# An antibody against Arabidopsis POT1C

One arginine stands out at this site on *Arabidopsis thaliana* Protection of telomeres protein 1c (POT1C): it sits on a loop and meets both chains of the starting antibody Fv. All structures and binding outcomes here are computer predictions, not measurements.

Target: MAKKRDSPKLIKIKDAIKLINQEVSLIGIVLEQREPKQCRNNDWICTLRIIDDTYPSPGLTVNVYSRTLEQLPQIKNHDDMILFTRIKMQTFDSGKRVNAACSRWVSSFALFEGEDLILHADEDTSAVFVWDGTDAPPASILAK

Starting antibody: VH: QLQLQESGPGLVKPSETLSLTCTVSGGSISSSSYYWGWIRQPPGKGLEWIGEIYTSGSTYYNPSLKSRVTISVDTSKNQFSLKLSSVTAADTAVYYCARETVYDEWSHDYYFDYWGQGTLVTVSS VL: SYVLTQPPSVSVAPGQTARITCGGNNIGYKSVHWYQQPPGQAPVVVVYYDEDRPSGIPERFSGSNSGNTATLTISRVEAGDEAVYYCQVWDSSSDHYVFGGGTKLTVL

The two are predicted to dock like this:
């Protein structure tokens, strides 16, 4: 399912938080990563808090799901950038908060370490990223 | 504004079926964001999860009770119910209904964010 | 079935910090939720997902979870904090919620 010509339409976090129950694509700086947890279905989750220039506080919580612990995003540096594709905007805490879900079937992510693009291949994970045709190639990055 | 209210007989004879209903007001039981659960507490003891139901009818039950428990949902009445068969004195407890927040398809454990006030059910001859 | 272990009671003086533990094998990989049950009342969630607070819960309630121990911390304890506190996790081996046995907090 890789297709370099068609890029996802990136939106800003300020606009994404208004698009409840819709899939969006966005890029942000990772300010926080919480310890990974095992879900009820034995998938793994880690919780990130990301920001952009339109939403520097409090940031957007993104829950990233994978089949295995090793396939979660491996944030190495404070302020690494991450690109999310087709994540679902949702309400949480009885509708009082907005977050996003990066599922392993529909969504993908690409992690940028400084100015370098780190490509990680994984055969069967939501961490597979498809970049659709920009001159700035956060192509696919696969979770380890 | 969301409220949950348990209703049903407060006294049940041994070997009979305990039957309770939870009425949900200020919200919809049909929402895909929630599970609907039953928790009980014997007098002077701790909390014991009985089970839960999703609006589609999917259930999870406590393995220790599973052979005797049925939880069902009636969306037309905005209610869900508990049936516990073949009761004994050990089933005497305060029974709570509660809502559990569900995040997404790959739900990870959420919490019970709204509880009913509880109803005491005594099993006695 | 997964076992959660809580001390049966904890006593603290007003204004001090109470720490209530919840022990379990590899509990650091589980999401831990904490419920407060005042005498004669229904439980109320005070911390969920290890360390998050619902709206309306004071900041003096906090949580942590690592290794084999999750902890609910209540700073500047008040008489109104007297309650039984329960931890809760999901046991994925048999698909059910498990509550800890509860810890009675007494404010002396």
């Amino acid at each position: 399912m890789a297709k370099k010509r068609d890029s996802p339409k990136l939106i800003k976090i300020k606009d994404a938080i208004k698009l409840i129950n819709q899939e969006v694509s966005l890029i942000g700086i990772v300010l926080e990563q919480r310890e990974p947890k095992q879900c009820r279905n034995n998938d793994w989750i880690c919780t990130l808090r990301i920001i952009d220039d339109t939403y520097p506080s409090p940031g957007l919580t993104v829950n990233v799901y994978s089949r295995t612990l090793e396939q979660l995003p491996q944030i190495k540096n404070h302020d690494d950038m991450i690109l999310f594709t087709r994540i679902k905007m949702q309400t949480f805490d009885s509708g009082k908060r907005v977050n996003a879900a990066c599922s392993r079937w529909v969504s993908s992510f690409a992690l940028f370490e400084g100015e370098d693009l780190i490509l990680h291949a994984d055969e069967d994970t939501s961490a597979v990223f498809v970049w659709d045709g920009t001159d700035a190639p956060p192509a696919s990055i696969l979770a380890k | 504004q969301l409220q949950l209210q348990e209703s049903g007989p407060g006294l049940v004879k041994p070997s009979e079926t305990l039957s309770l209903t939870c009425t949900v007001s200020g919200g919809s039981i049909s929402s895909s964001s929630y599970y609907w659960g039953w928790i009980r507490q014997p007098p002077g003891k701790g909390l014991e999860w009985i089970g839960e139901i999703y609006t589609s009818g999917s259930t999870y039950y406590n393995p220790s009770l599973k052979s005797r428990v049925t939880i069902s949902v009636d969306t037309s009445k905005n209610q869900f119910s508990l049936k516990l068969s073949s009761v004994t004195a050990a089933d005497t407890a305060v029974y709570y209904c509660a809502r559990e927040t569900v995040y997404d398809e790959w739900s990870h454990d959420y919490y019970f964010d709204y509880w009913g006030q509880g109803t005491l059910v005594t099993v006695s001859s | 079935s997964y076992v959660l272990t809580q001390p049966p009671s904890v006593s603290v003086a007003p204004g001090q910090t109470a720490r209530i533990t919840c022990g379990g094998n590899n509990i650091g990989y589980k999401s831990v939720h904490w419920y407060q049950q005042p005498p004669g009342q229904a439980p109320v969630v005070v911390v969920y997902y290890d360390e998050d607070r619902p709206s309306g819960i004071p900041e003096r309630f906090s949580g942590s979870n690592s290794g084999n121990t999750a902890t609910l911390t209540i700073s500047r304890v008040e008489a109104g904090d007297e309650a039984v506190y329960y931890c809760q996790v999901w046991d994925s081996s048999s698909d059910h919620y498990v509550f800890g046995g509860g810890t009675k907090l007494t404010v002396l």

Numbering runs sequentially along each chain. The arginine, target R40, forms salt bridges with heavy-chain E52 and E100 and touches light-chain W90 and Y97. Acidic light-chain residues pair with target R34 and K37, while the heavy-chain loop CDR-H3 lies against target N63 and Y65. Each variant is built on and compared with the best design so far, called the template.

## CDR-H3 and the target's strands

What is the likely effect of heavy-chain V to T at position 102, D to Y at 109 and Y to W at 111? Predicted binding hardly changes, so the template stays. Y109 rests against target I45, where D109 only grazed target R40, and T102 and W111 newly brush target F92. Light-chain S92 loses its hydrogen bond to target N42.

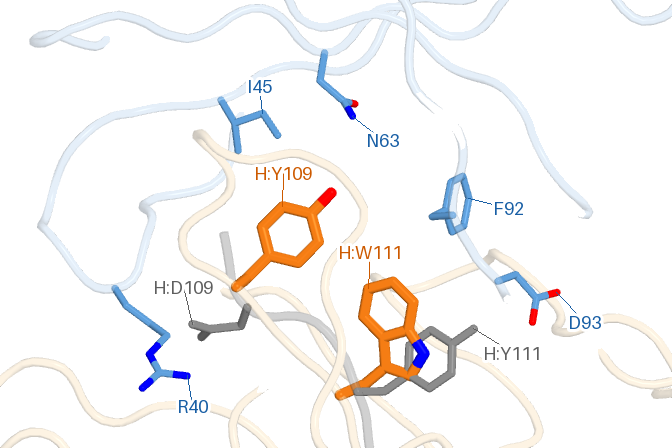
Heavy-chain D to Y at 109 and Y to W at 111 near target R40, I45 and F92, with old side chains gray, new ones orange and target residues blue. In every panel, a dashed line is a polar contact in that particular model; the discussion ignores those that don't recur across predictions.

Do heavy-chain V to R at position 102 and Y to W at 111 damage binding? They don't; predicted binding improves, and this variant becomes the template. Neither position holds steady contact with the target, before or after. Elsewhere, heavy-chain S107 settles against target Y65 and light-chain S92 releases target N42. These contacts do not clearly explain the gain.

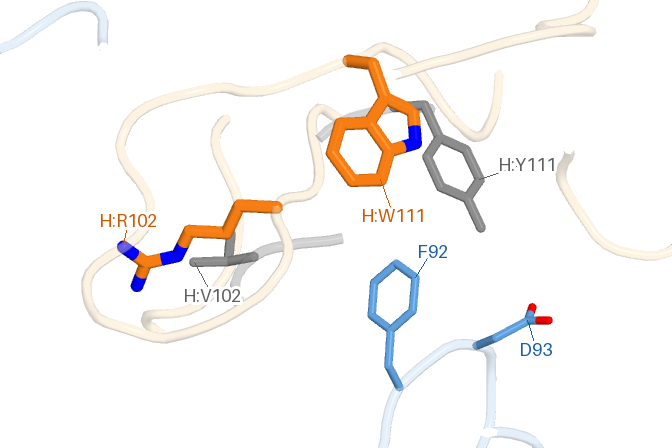
Heavy-chain V to R at 102 and Y to W at 111, with target F92 and D93.

Does the variant with heavy-chain R to T at position 102 hold on more tightly? Seemingly not; its modelled grip is similar, and the template stands. Neither side chain steadily touches the target, so the positive charge appears dispensable.

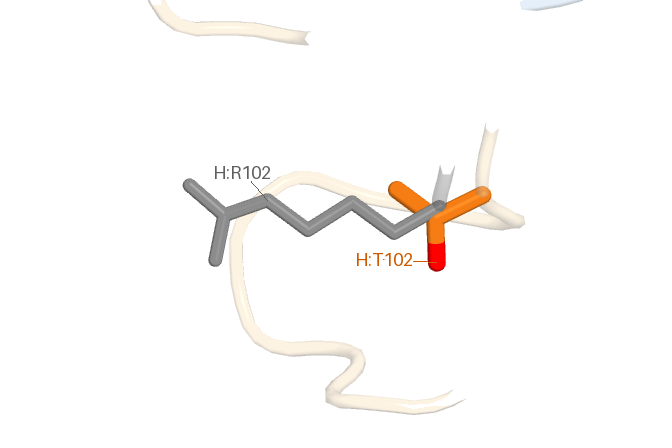
Heavy-chain R to T at 102, with no target residue near enough to draw.

Is binding lost with heavy-chain H to G at position 108? No, it is predicted to be preserved, and the template keeps H108. Histidine hydrogen-bonds to target N41 and, backbone to backbone, to target R40; glycine merely skims that loop. Heavy-chain D109 picks up a hydrogen bond to the target R40 backbone, which may compensate.

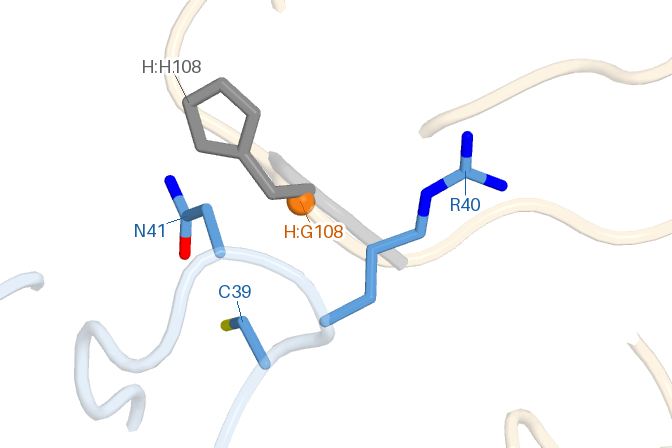
Heavy-chain H to G at 108 beside target C39, R40 and N41.

Is binding impaired by heavy-chain R to T at position 102 and S to N at 107? No, computed binding holds level, and neither replacement is kept. Position 102 still lacks a steady partner. N107 lies against target Y65 as serine did, adding a backbone hydrogen bond to no evident benefit.

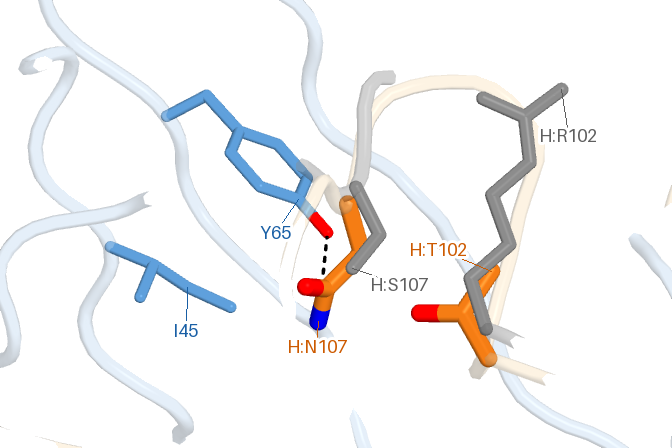
Heavy-chain S to N at 107 and R to T at 102, with target I45 and Y65.

## Around target R40 and F92

Is it true that heavy-chain E to K at position 52, Y to F at 103 and Y to E at 110 cost some binding? True: the predicted loss is large, and the template stays. In the template, E52 forms a salt bridge with target R40, Y110 leans on that arginine, and Y103 meets target F92. The variant cannot be placed reliably, so its contacts are unknown. Lysine would plausibly repel R40, but no replacement is tested alone.

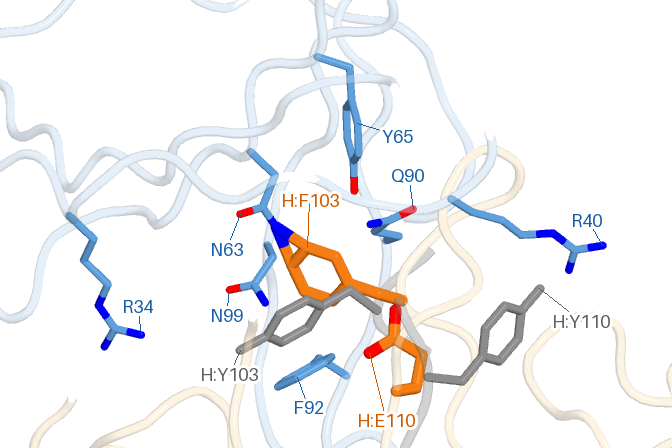
Heavy-chain Y to F at 103 and Y to E at 110, with target R40, N63 and F92.

What is the likely effect of heavy-chain Y to F at position 103 and H to G at 108? A gain in binding is predicted, and both enter the template. F103 keeps tyrosine's contact with target F92 and also reaches target I45, while G108 gives up histidine's hydrogen bonds. Light-chain Y48 gains a hydrogen bond to target R97.

Since G108 alone makes no difference, F103 or the pairing probably accounts for the gain. A ring without a hydroxyl may better suit those nonpolar partners. The previous variant's loss therefore more likely involves K52 or E110.

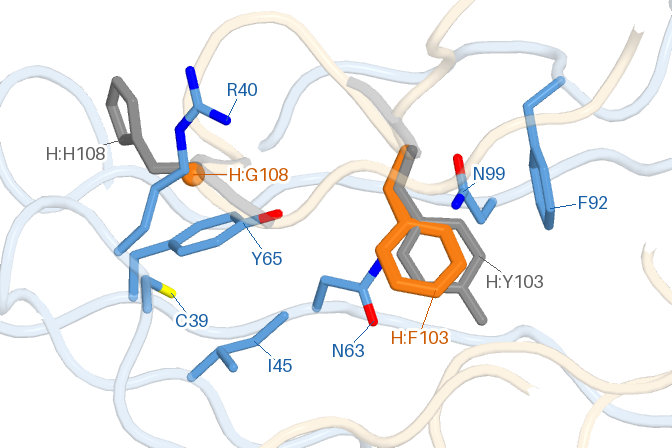
Heavy-chain Y to F at 103 and H to G at 108, with target R40, I45 and F92.

## The light-chain loops and neighbouring CDR-H3

Is binding damaged by heavy-chain Y to Q at position 110, with light-chain G to T at 28 and D to E at 52? It isn't; predicted binding is stable, and the template is unchanged. Heavy-chain Q110 still lies along target R40, suggesting that a ring is optional there. Light-chain T28 retains the backbone hydrogen bond to target K37, and the longer light-chain E52 forms a salt bridge with target R97 as well as R34.

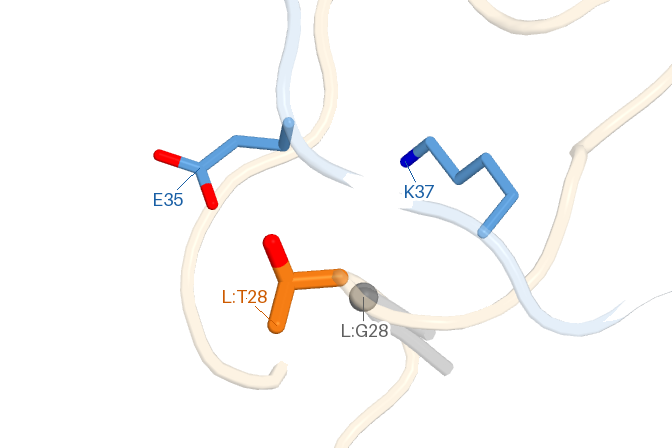
Light-chain G to T at 28 near target E35 and K37.

Does the antibody hold on more tightly with heavy-chain W to S at position 106, plus light-chain G to Q at 28, Y to T at 29 and E to D at 51? Seemingly not; its predicted grip loosens greatly, and the template stands. Heavy-chain W106 covers target Y65, S103 and W105, whereas serine reaches only Y65. Light-chain T29 loses tyrosine's contact with target W44, though positions 28 and 29 keep their backbone hydrogen bonds. Light-chain D51 preserves the salt bridge to target R34 but no longer lies against it. Lost aromatic surface is a plausible cause, though the replacements cannot be separated.

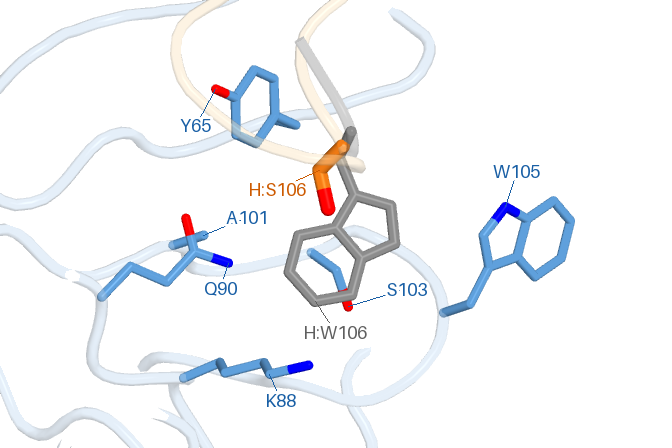
Heavy-chain W to S at 106, facing target Y65, S103 and W105.

## The flanks of CDR-H3

Is binding lost with heavy-chain R to T at position 102, G to H at 108 and D to Y at 109? No, it is expected to be preserved, and the template stays. T102 grazes target F92 as arginine did, and H108 regains its hydrogen bond to target N41. Where D109 met target C39, Y109 also spans target K37, Q38 and I45. However, heavy-chain E105 loses its salt bridge to target K88, so gains and losses may cancel.

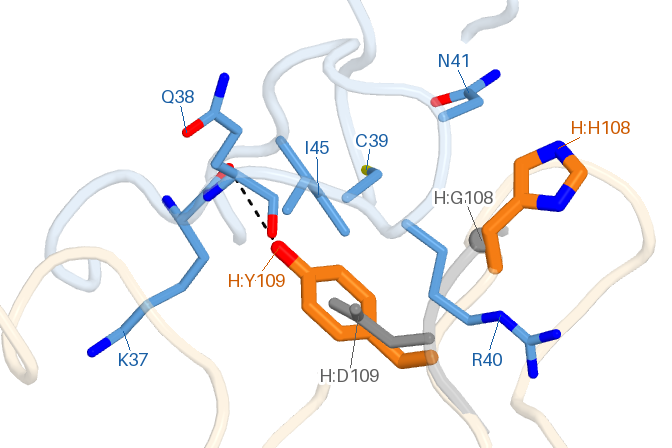
Heavy-chain G to H at 108 and D to Y at 109, with target K37, Q38, N41 and I45.

Is binding impaired by heavy-chain R to T at position 102 and W to Y at 111? No, modelled binding is maintained, and neither is adopted. Position 102 still brushes target F92, and neither ring at 111 has a steady target partner. Tryptophan thus seems unnecessary in this template, despite arriving with an earlier gain.

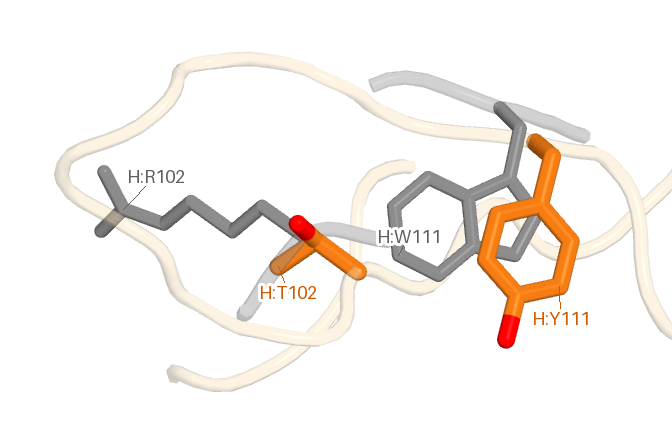
Heavy-chain R to T at 102 and W to Y at 111, with no target residue in drawing range.

## The heavy-chain loops and the surface near target Y65

Is it true that heavy-chain G to D at position 27, T to H at 55, R to T at 102 and W to F at 106 cost some binding? False; predicted binding rises slightly, and all four join the template. Positions 27 and 55 make no steady target contact either way, and 102 still skims target F92. F106 keeps target Y65 and S103 while trading W105 for A101. The smaller ring may sit well there, but its contribution is not isolated.

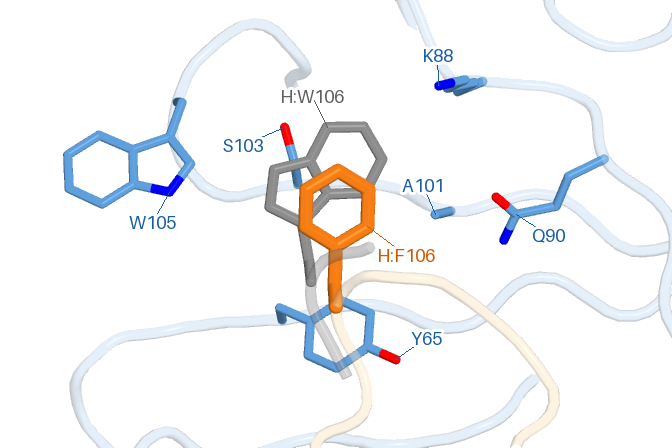
Heavy-chain W to F at 106 among target Y65, A101, S103 and W105.

What is the likely effect of heavy-chain F to Y at position 106 and D to E at 109? No real change is predicted, so the template stays. Y106 keeps phenylalanine's partners and adds target W105. E109 reaches target C39 and I45, where aspartate only grazed target R40. The extra contacts bring no apparent advantage.

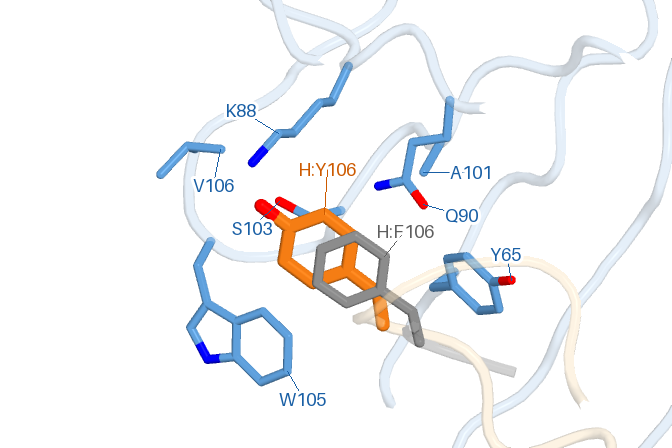
Heavy-chain F to Y at 106 near target Y65, A101, S103 and W105.

Do heavy-chain T to R at position 101 and F to Y at 106 damage binding? They don't; computed binding is stable, and the template is retained. R101 rests on target F92, whereas threonine had no steady partner. Y106 touches the same target residues as phenylalanine, again suggesting room for a hydroxyl.

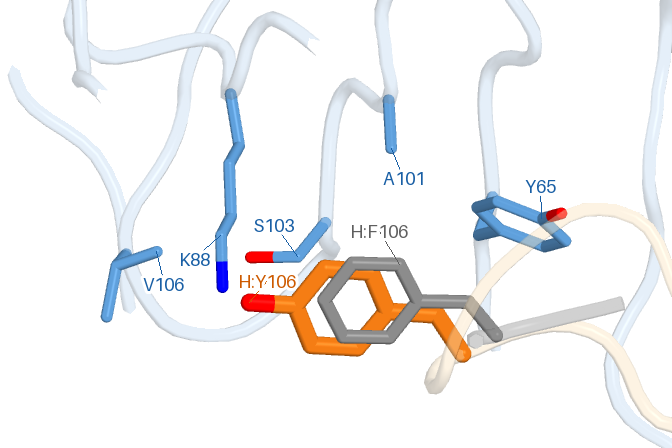
Heavy-chain F to Y at 106 beside target Y65, A101 and S103.

## The whole interface

The best design carries heavy-chain D27, H55, T102, F103, F106, G108 and W111, with the light chain unchanged. It is predicted to bind far better than the starting antibody, and its interface is modelled with confidence.

Final antibody: VH: QLQLQESGPGLVKPSETLSLTCTVSGDSISSSSYYWGWIRQPPGKGLEWIGEIYHSGSTYYNPSLKSRVTISVDTSKNQFSLKLSSVTAADTAVYYCARETTFDEFSGDYWFDYWGQGTLVTVSS VL: SYVLTQPPSVSVAPGQTARITCGGNNIGYKSVHWYQQPPGQAPVVVVYYDEDRPSGIPERFSGSNSGNTATLTISRVEAGDEAVYYCQVWDSSSDHYVFGGGTKLTVL

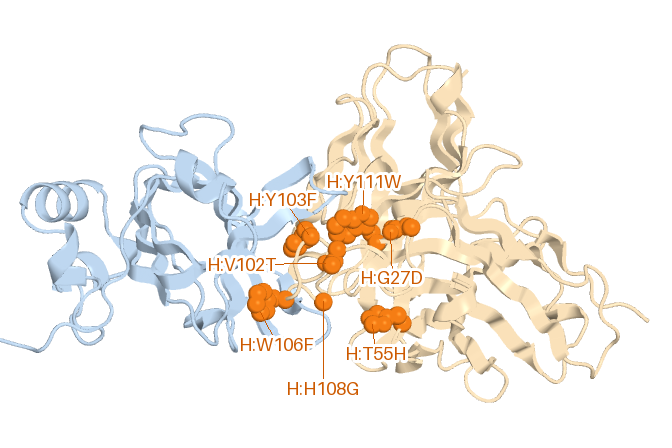
The final complex, with the target pale blue, the antibody pale orange and side chains that differ from the start as orange spheres.

The predictions favor aromatic rings against the target's strands: phenylalanine at heavy-chain 103 for target I45 and F92, and phenylalanine or tyrosine at heavy-chain 106 for target Y65 and A101. The best design also keeps light-chain Y29 against target W44.

They also favor acidic partners for the target's basic residues: heavy-chain E52 for R40, heavy-chain E105 for K88, light-chain D50 for K37, and light-chain E51 and D52 for R34. Heavy-chain positions 102, 107, 108, 109 and 111 tolerate alternatives, and added contacts alone do not ensure better predicted binding.

The changes to avoid, each seen only in combination, are placing lysine at heavy-chain 52 with glutamate at 110 beside target R40, and swapping the rings at heavy-chain 106 and light-chain 29 for small polar side chains.